Q: What chemical problem does this site pose?

A: The target is the macro domain of DNA ADP-ribosyl glycohydrolase from Mycobacterium bovis, and the sequence shown may be only one domain of the protein. The face to be covered is crowded with lysine and arginine, yet it also offers a tryptophan, a histidine, valines and a cysteine. A binder must therefore answer positive charge and cover greasy, aromatic surface at the same time. The binder here is a 79-residue helical minibinder, changed by one or two swaps per trial, always starting from the best design so far, called the template. No laboratory test stands behind any of this: the structures and the effects on binding are all a model's predictions.

Target sequence: MITYGSGDLLRADTEALVNTVNCVGVMGKGIALQFKRRYPEMFTAYEKACKRGEVTIGKMFVVDTGQLDGPKHIINFPTKKHWRAPSKLAYIDAGLIDLIRVIRELNIASVAVPPLGVGNGGLDWEDVEQRLVSAFQQLPDVDAVIYPPSGGSRA

Starting binder, the first template: QFDDLENLSEEELEALFERGMERSIDATDEEYEAFLAIAAEMAAVAVKKGLKGSRFKKYLKRFASYAREYLQEKKEEAQ

### Trial 1: F63A + E69K

Q: What happens when helix 3 of the binder takes F63A + E69K? The model gives the starting design no reliable placement, so the old contacts of F63 and E69 are unknown.

A: The pair is expected to hurt, and the template stays as it is. The new side chains have no dependable contacts either. A likely factor is charge, since K69 brings a positive group to a target face already rich in them, but the loss of the F63 ring could matter as much.

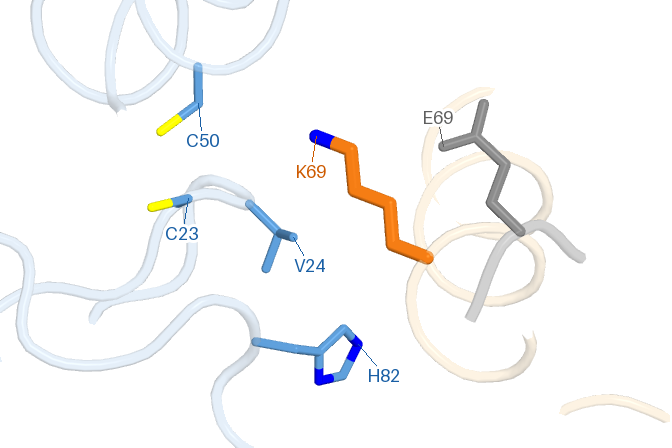
Close-up of E69K, with the old binder laid onto the new pose: old side chain gray, new one orange, and target residues C23, V24, C50 and H82 blue. In every panel, a dashed line is a polar contact in that particular model; some don't hold up in repeat predictions, and the text doesn't count them.

### Trial 2: A27E + Y32R

Q: How does the template respond to A27E + Y32R, one swap in a loop and one in helix 2? What A27 and Y32 touch is still unresolved.

A: This combination is computed to be unfavorable and is dropped. No trustworthy contacts appear. R32 replaces an aromatic ring with a positive charge, which probably suits this basic surface poorly; the part played by E27 can't be separated.

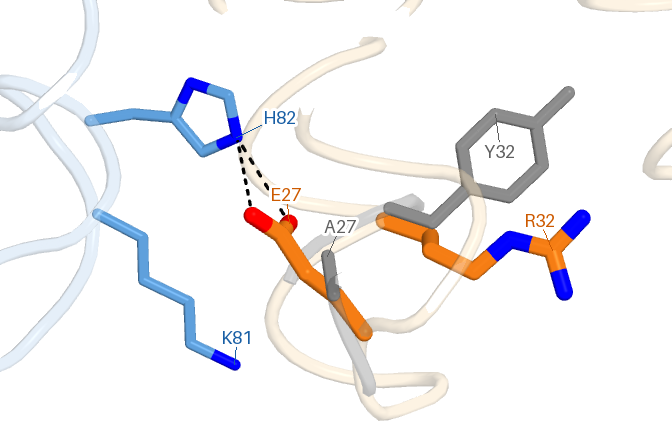
Close-up of Y32R and A27E, with the old binder laid onto the new pose, near target residues K81 and H82.

### Trial 3: Y59S + F63M

Q: Can helix 3 do without two of its rings, as in Y59S + F63M? Neither old residue has a readable contact.

A: The model expects the pair to hurt, so the template is unchanged. Again no contacts can be read. Both swaps remove aromatic surface, which may be the common cause.

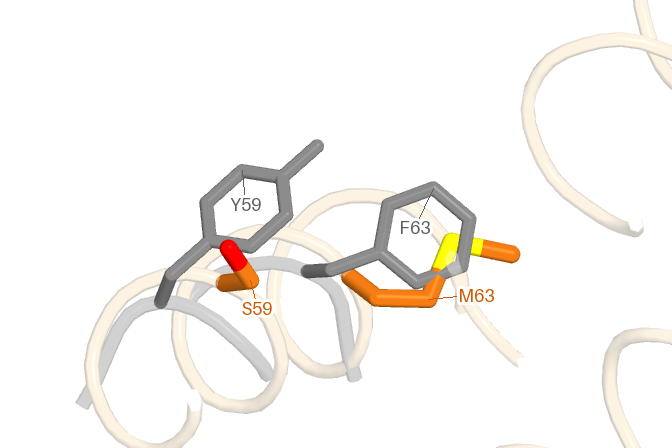
Close-up of Y59S and F63M, with the old binder laid onto the new pose and no target residue near enough to draw.

### Trial 4: Y32F + F63Y

Q: What does Y32F + F63Y do? Together the swaps take a hydroxyl away from helix 2 and add one on helix 3, at positions whose contacts are so far unknown.

A: The pair is computed to be favorable, a plain gain, and both swaps carry forward into the template. Contacts can now be read: F32 lies against the target's H82 and R84, while Y63 packs against V24 and H82 and hydrogen-bonds to H82. The new hydroxyl on Y63 plausibly helps by making that bond possible, though the two swaps are not tested apart.

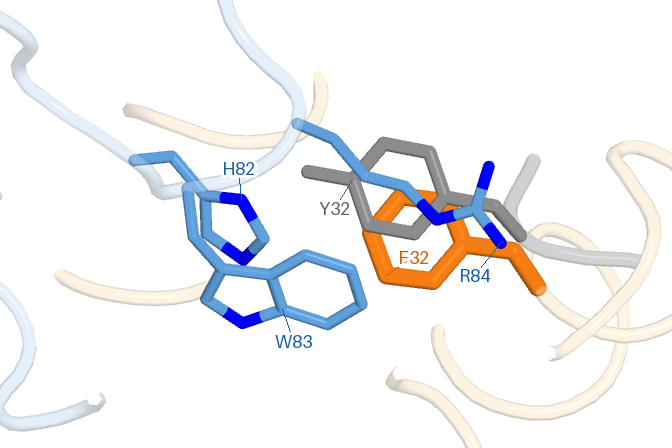
Close-up of Y32F beside target residues H82, W83 and R84.

### Trial 5: S24V + Y66H

Q: How does S24V + Y66H fare? In the template, the backbone of S24 in helix 1 hydrogen-bonds to the target's R84, and Y66 in helix 3 packs against C23, V24 and K81.

A: It is expected to hurt badly, and the template stands. The model no longer places the binder reliably, so the new contacts are unknown. Histidine offers less surface than tyrosine, which may weaken the cover over C23 and V24, but V24 on the binder could share the blame.

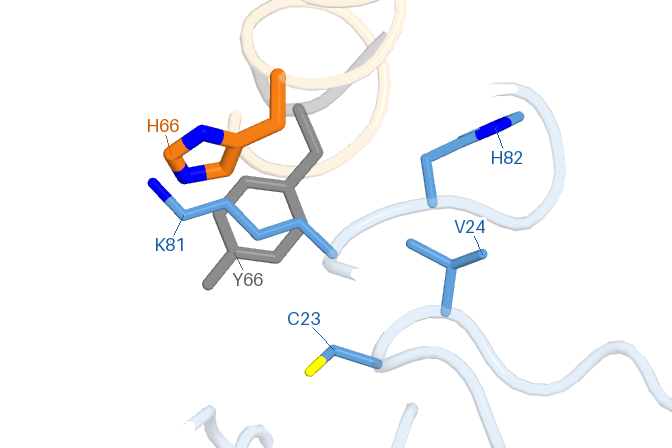
Close-up of Y66H, with the variant laid onto the earlier design's pose, near target residues C23, V24, K81 and H82.

### Trial 6: Y59Q

Q: Is a polar side chain enough at position 59? Y59Q replaces a helix 3 tyrosine that packs against the target's V24 and K51 and hydrogen-bonds to the backbone of V24.

A: The swap is computed to be strongly unfavorable and is not kept. No reliable contact remains at Q59. Glutamine can still hydrogen-bond but has no ring, so the aromatic surface is probably needed here.

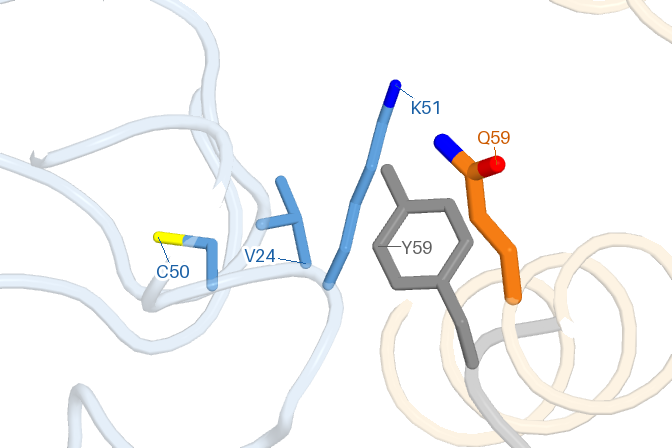
Close-up of Y59Q beside target residues V24, C50 and K51.

### Trial 7: Y63F + Y66F

Q: What are two hydroxyls worth? Y63F + Y66F removes only those. Y63 packs against V24 and H82 and hydrogen-bonds to H82; Y66 packs against C23, V24 and K81.

A: A large loss is predicted, and the template keeps both tyrosines. The binding pose can't be trusted any more. Phenylalanine can't make the side-chain hydrogen bond that Y63 makes to H82, a likely part of the cost, though Y66F may add to it.

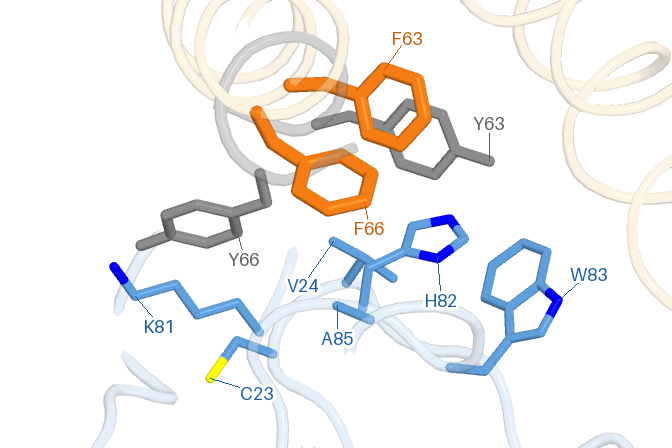
Close-up of Y66F and Y63F near target residues C23, V24, K81, H82, W83 and A85.

### Trial 8: Y59K + E69S

Q: What if helix 3 takes Y59K + E69S? Y59 packs against V24 and K51 and bonds to the backbone of V24, while E69 packs against K81 and forms a salt bridge with it.

A: The model expects this to hurt severely, and neither swap is retained. Contacts at both positions become unreadable. Both changes make the binder less negative against a basic surface, a probable source of trouble, and the tyrosine ring goes too.

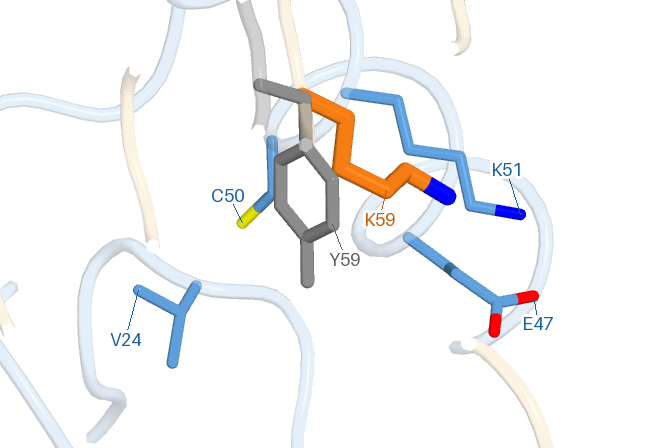
Close-up of Y59K, with the variant laid onto the earlier design's pose, near target residues V24, E47, C50 and K51.

### Trial 9: Y63L

Q: Can a plain greasy side chain serve at position 63? Y63L replaces the tyrosine that packs against V24 and H82 and hydrogen-bonds to H82.

A: By itself, this swap is computed to be highly unfavorable, so Y63 stays. L63 has no dependable contact. Leucine is hydrophobic but lacks both ring and hydroxyl, which suggests that greasiness alone does not suffice.

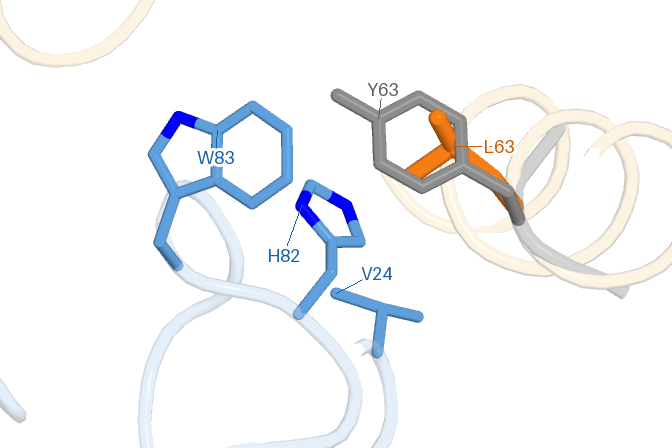
Close-up of Y63L beside target residues V24, H82 and W83.

### Trial 10: E18D + M21Q

Q: What follows from E18D + M21Q in helix 1? E18 forms a salt bridge with the target's K51 but sits near the like-charged E47; M21 packs against V26.

A: The pair is expected to help greatly, and both swaps join the template. D18 keeps the salt bridge and the awkward neighbor. Q21 still packs against V26 and gains a hydrogen bond to W83, and F32 now reaches W83 as well. Glutamine's polar amide may explain part of the gain, but D18 could contribute too.

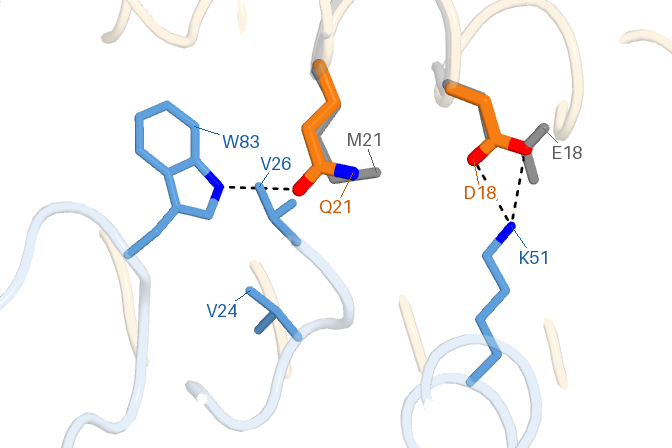
Close-up of M21Q and E18D beside target residues V24, V26, K51 and W83.

### Trial 11: D29S + F32R

Q: How does helix 2 tolerate D29S + F32R? D29 forms a salt bridge with R84, and F32 packs against H82, W83 and R84.

A: Poorly, by a wide margin: the pair is computed to be unfavorable and is discarded. No reliable contacts survive at either position. Losing a negative charge and gaining a positive one beside R84 likely works against binding.

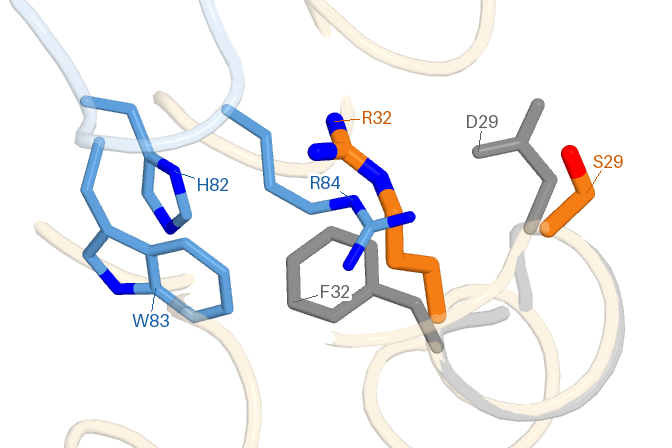
Close-up of F32R and D29S, with the variant laid onto the earlier design's pose, near target residues H82, W83 and R84.

### Trial 12: E14N + Y66W

Q: Does E14N + Y66W work? E14 in helix 1 forms a salt bridge with K51, and Y66 now packs against V24 and K81.

A: A severe loss is predicted, and the template is unchanged. The new residues have no readable contacts. Neutral asparagine can't form the salt bridge to K51, which may matter; W66 keeps an aromatic ring but is bulkier, and its share is unknown.

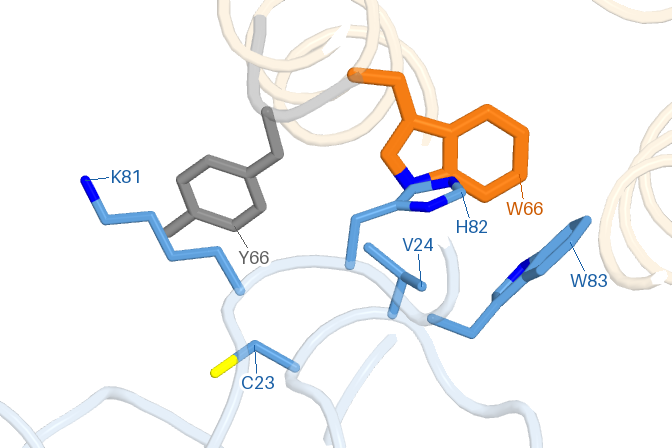
Close-up of Y66W, with the variant laid onto the earlier design's pose, near target residues C23, V24, K81, H82 and W83.

### Trial 13: S24M

Q: Is there room for more bulk at position 24? S24M replaces a serine that packs against W83 and whose backbone hydrogen-bonds to R84.

A: The swap is expected to hurt a great deal, and S24 remains. M24 has no trustworthy contact. Methionine is much larger than serine, so crowding near W83 is a reasonable guess.

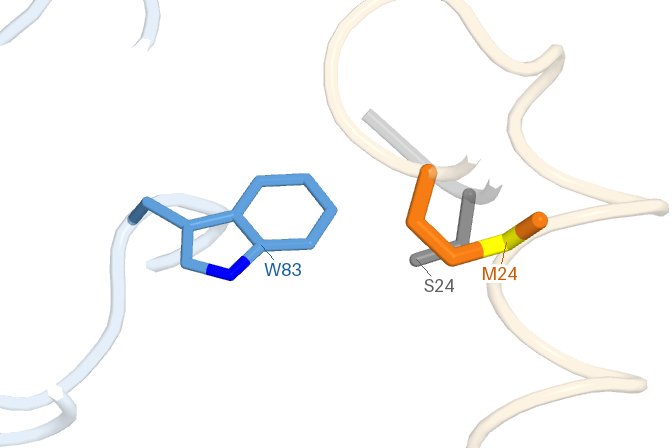
Close-up of S24M, with the variant laid onto the earlier design's pose, near target residue W83.

### Trial 14: A46L

Q: Can a swap away from the interface matter? A46L changes a helix 2 residue with no lasting contact to the target.

A: It is computed to be favorable, a plain gain, and L46 enters the template. L46 doesn't touch the target steadily either. The one new contact is elsewhere, with E14 now packing against K51, and this doesn't clearly explain the gain.

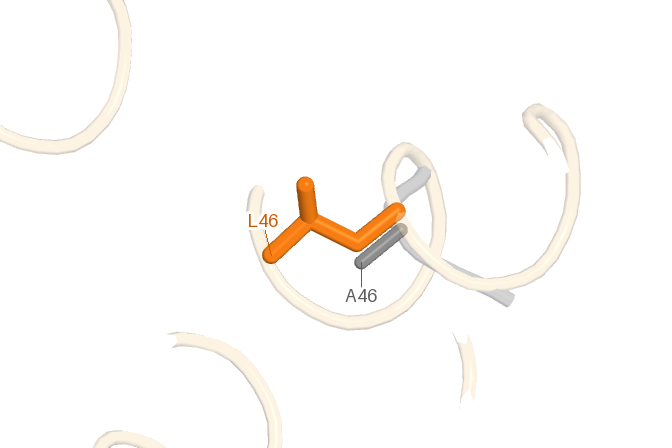
Close-up of A46L, with no target residue near enough to draw.

### Trial 15: Y59R + E69V

Q: What becomes of helix 3 with Y59R + E69V? Y59 packs against V24, C50 and K51 and bonds to the backbone of V24; E69 forms a salt bridge with K81.

A: The model predicts heavy damage, and both old residues stay. Neither new residue has a reliable contact. R59 puts positive charge near K51 while V69 gives up the negative partner of K81, so charge is a likely culprit alongside the lost ring.

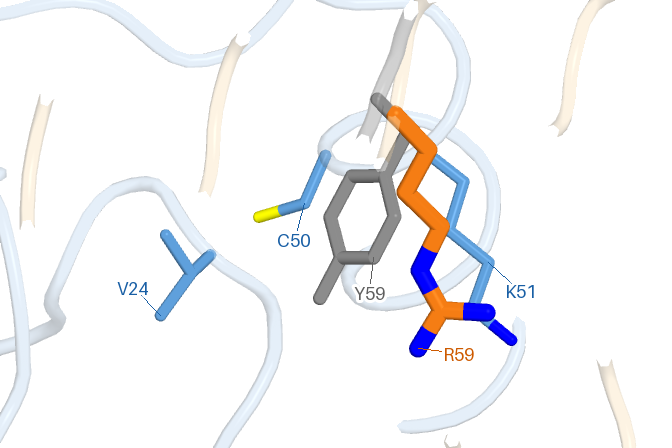
Close-up of Y59R, with the variant laid onto the earlier design's pose, near target residues V24, C50 and K51.

### Trial 16: T28S

Q: How much can one methyl group count? T28S alters a loop residue that only grazes the target's R84.

A: A great deal, according to the model, which expects the swap to hurt strongly; T28 is kept. S28 grazes R84 just as before. The losses are elsewhere: I25 no longer packs against K29, nor Y70 against A85 and P86. The contacts don't show why so small a change reaches so far.

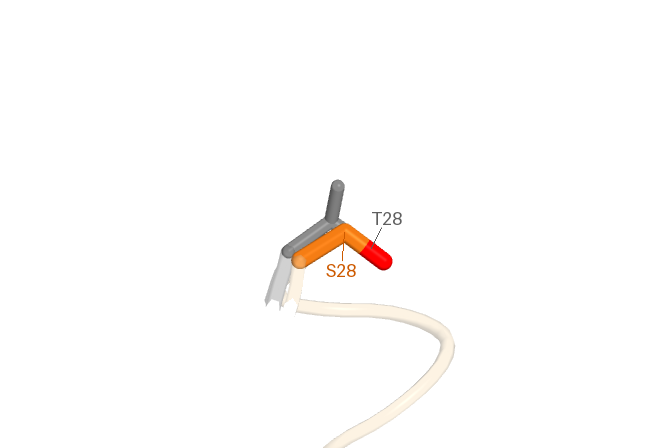
Close-up of T28S, with no target residue near enough to draw.

### Trial 17: D18E

Q: Does the length of the acid at position 18 matter? D18E returns the longer side chain to a site where D18 forms a salt bridge with K51 close to E47.

A: The swap is computed to be unfavorable, a plain loss, and D18 stays. E18 keeps the salt bridge and the nearby like charge, but E14 no longer packs against K51 and Q21 loses its hydrogen bond to W83. As the charge is the same, the extra length may be what disturbs the neighbors.

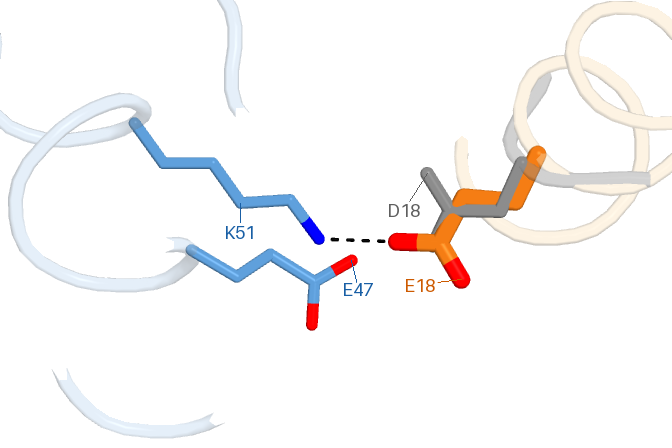
Close-up of D18E beside target residues E47 and K51.

### Trial 18: D18G + F32H

Q: What does D18G + F32H change? D18 forms the salt bridge with K51, near E47, and F32 packs against H82, W83 and R84.

A: The pair is expected to hurt severely, and the template is left alone. Contacts at both positions can no longer be read. Glycine has no charge to offer K51, and histidine is more polar than phenylalanine; either could be responsible.

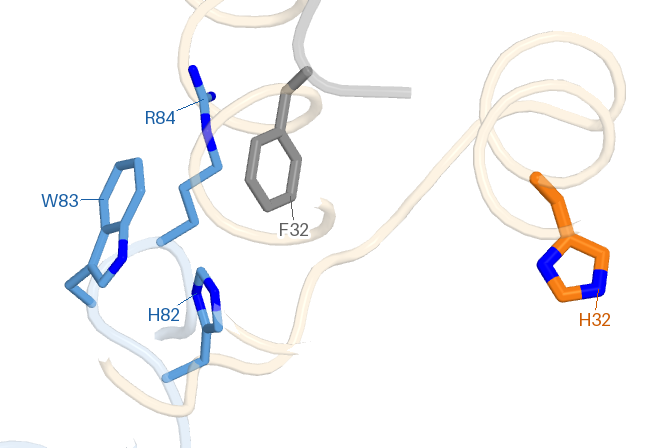
Close-up of F32H, with the variant laid onto the earlier design's pose, near target residues H82, W83 and R84.

### The best design and what this target wants

Q: Which design comes out best?

A: It is the template after A46L, which combines Y32F, F63Y, E18D, M21Q and A46L. It is predicted to be far better than the starting design, with a confidently modelled interface.

Best design: QFDDLENLSEEELEALFDRGQERSIDATDEEFEAFLAIAAEMAAVLVKKGLKGSRFKKYLKRYASYAREYLQEKKEEAQ

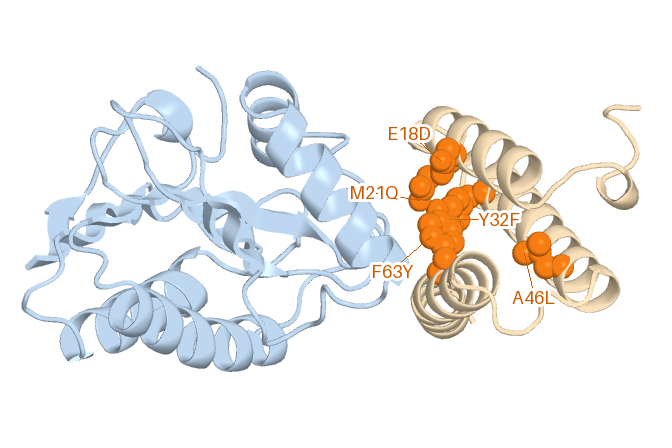
The whole final complex, with the target pale blue, the binder pale orange, and the side chains that differ from the start shown as orange spheres.

Q: What does this target want from a binder?

A: The predictions favor aromatic residues flanked by acids. On helix 3, Y59 and Y63 have the clearest support, since Y59Q and Y63L each fail alone. Y63 appears to need both ring and hydroxyl, although the hydroxyl was tested only in pairs. Y66 also looks best as tyrosine, but its swaps to H, F and W all came with partners. At position 32, phenylalanine is favored over arginine and histidine, again only from paired swaps.

Acids suit the target's basic residues: E14 and D18 face K51, D29 faces R84, and E69 faces K81. Of these, only D18 is tested alone, and there aspartate is preferred to glutamate. Q21 adds a hydrogen bond to W83, and position 24 favors small serine over methionine. T28 is worth keeping, for reasons the contacts don't reveal.

What to avoid is extra positive charge at 32, 59 or 69, and the loss of rings at 59 or 63. Positive charge is not barred everywhere, however: R55 packs against K51 and R52, and R62 bonds to the backbone of C50 and K51. Those two, like Y70 against R84, A85 and P86 and E73 with K88, were never varied, so their importance remains open.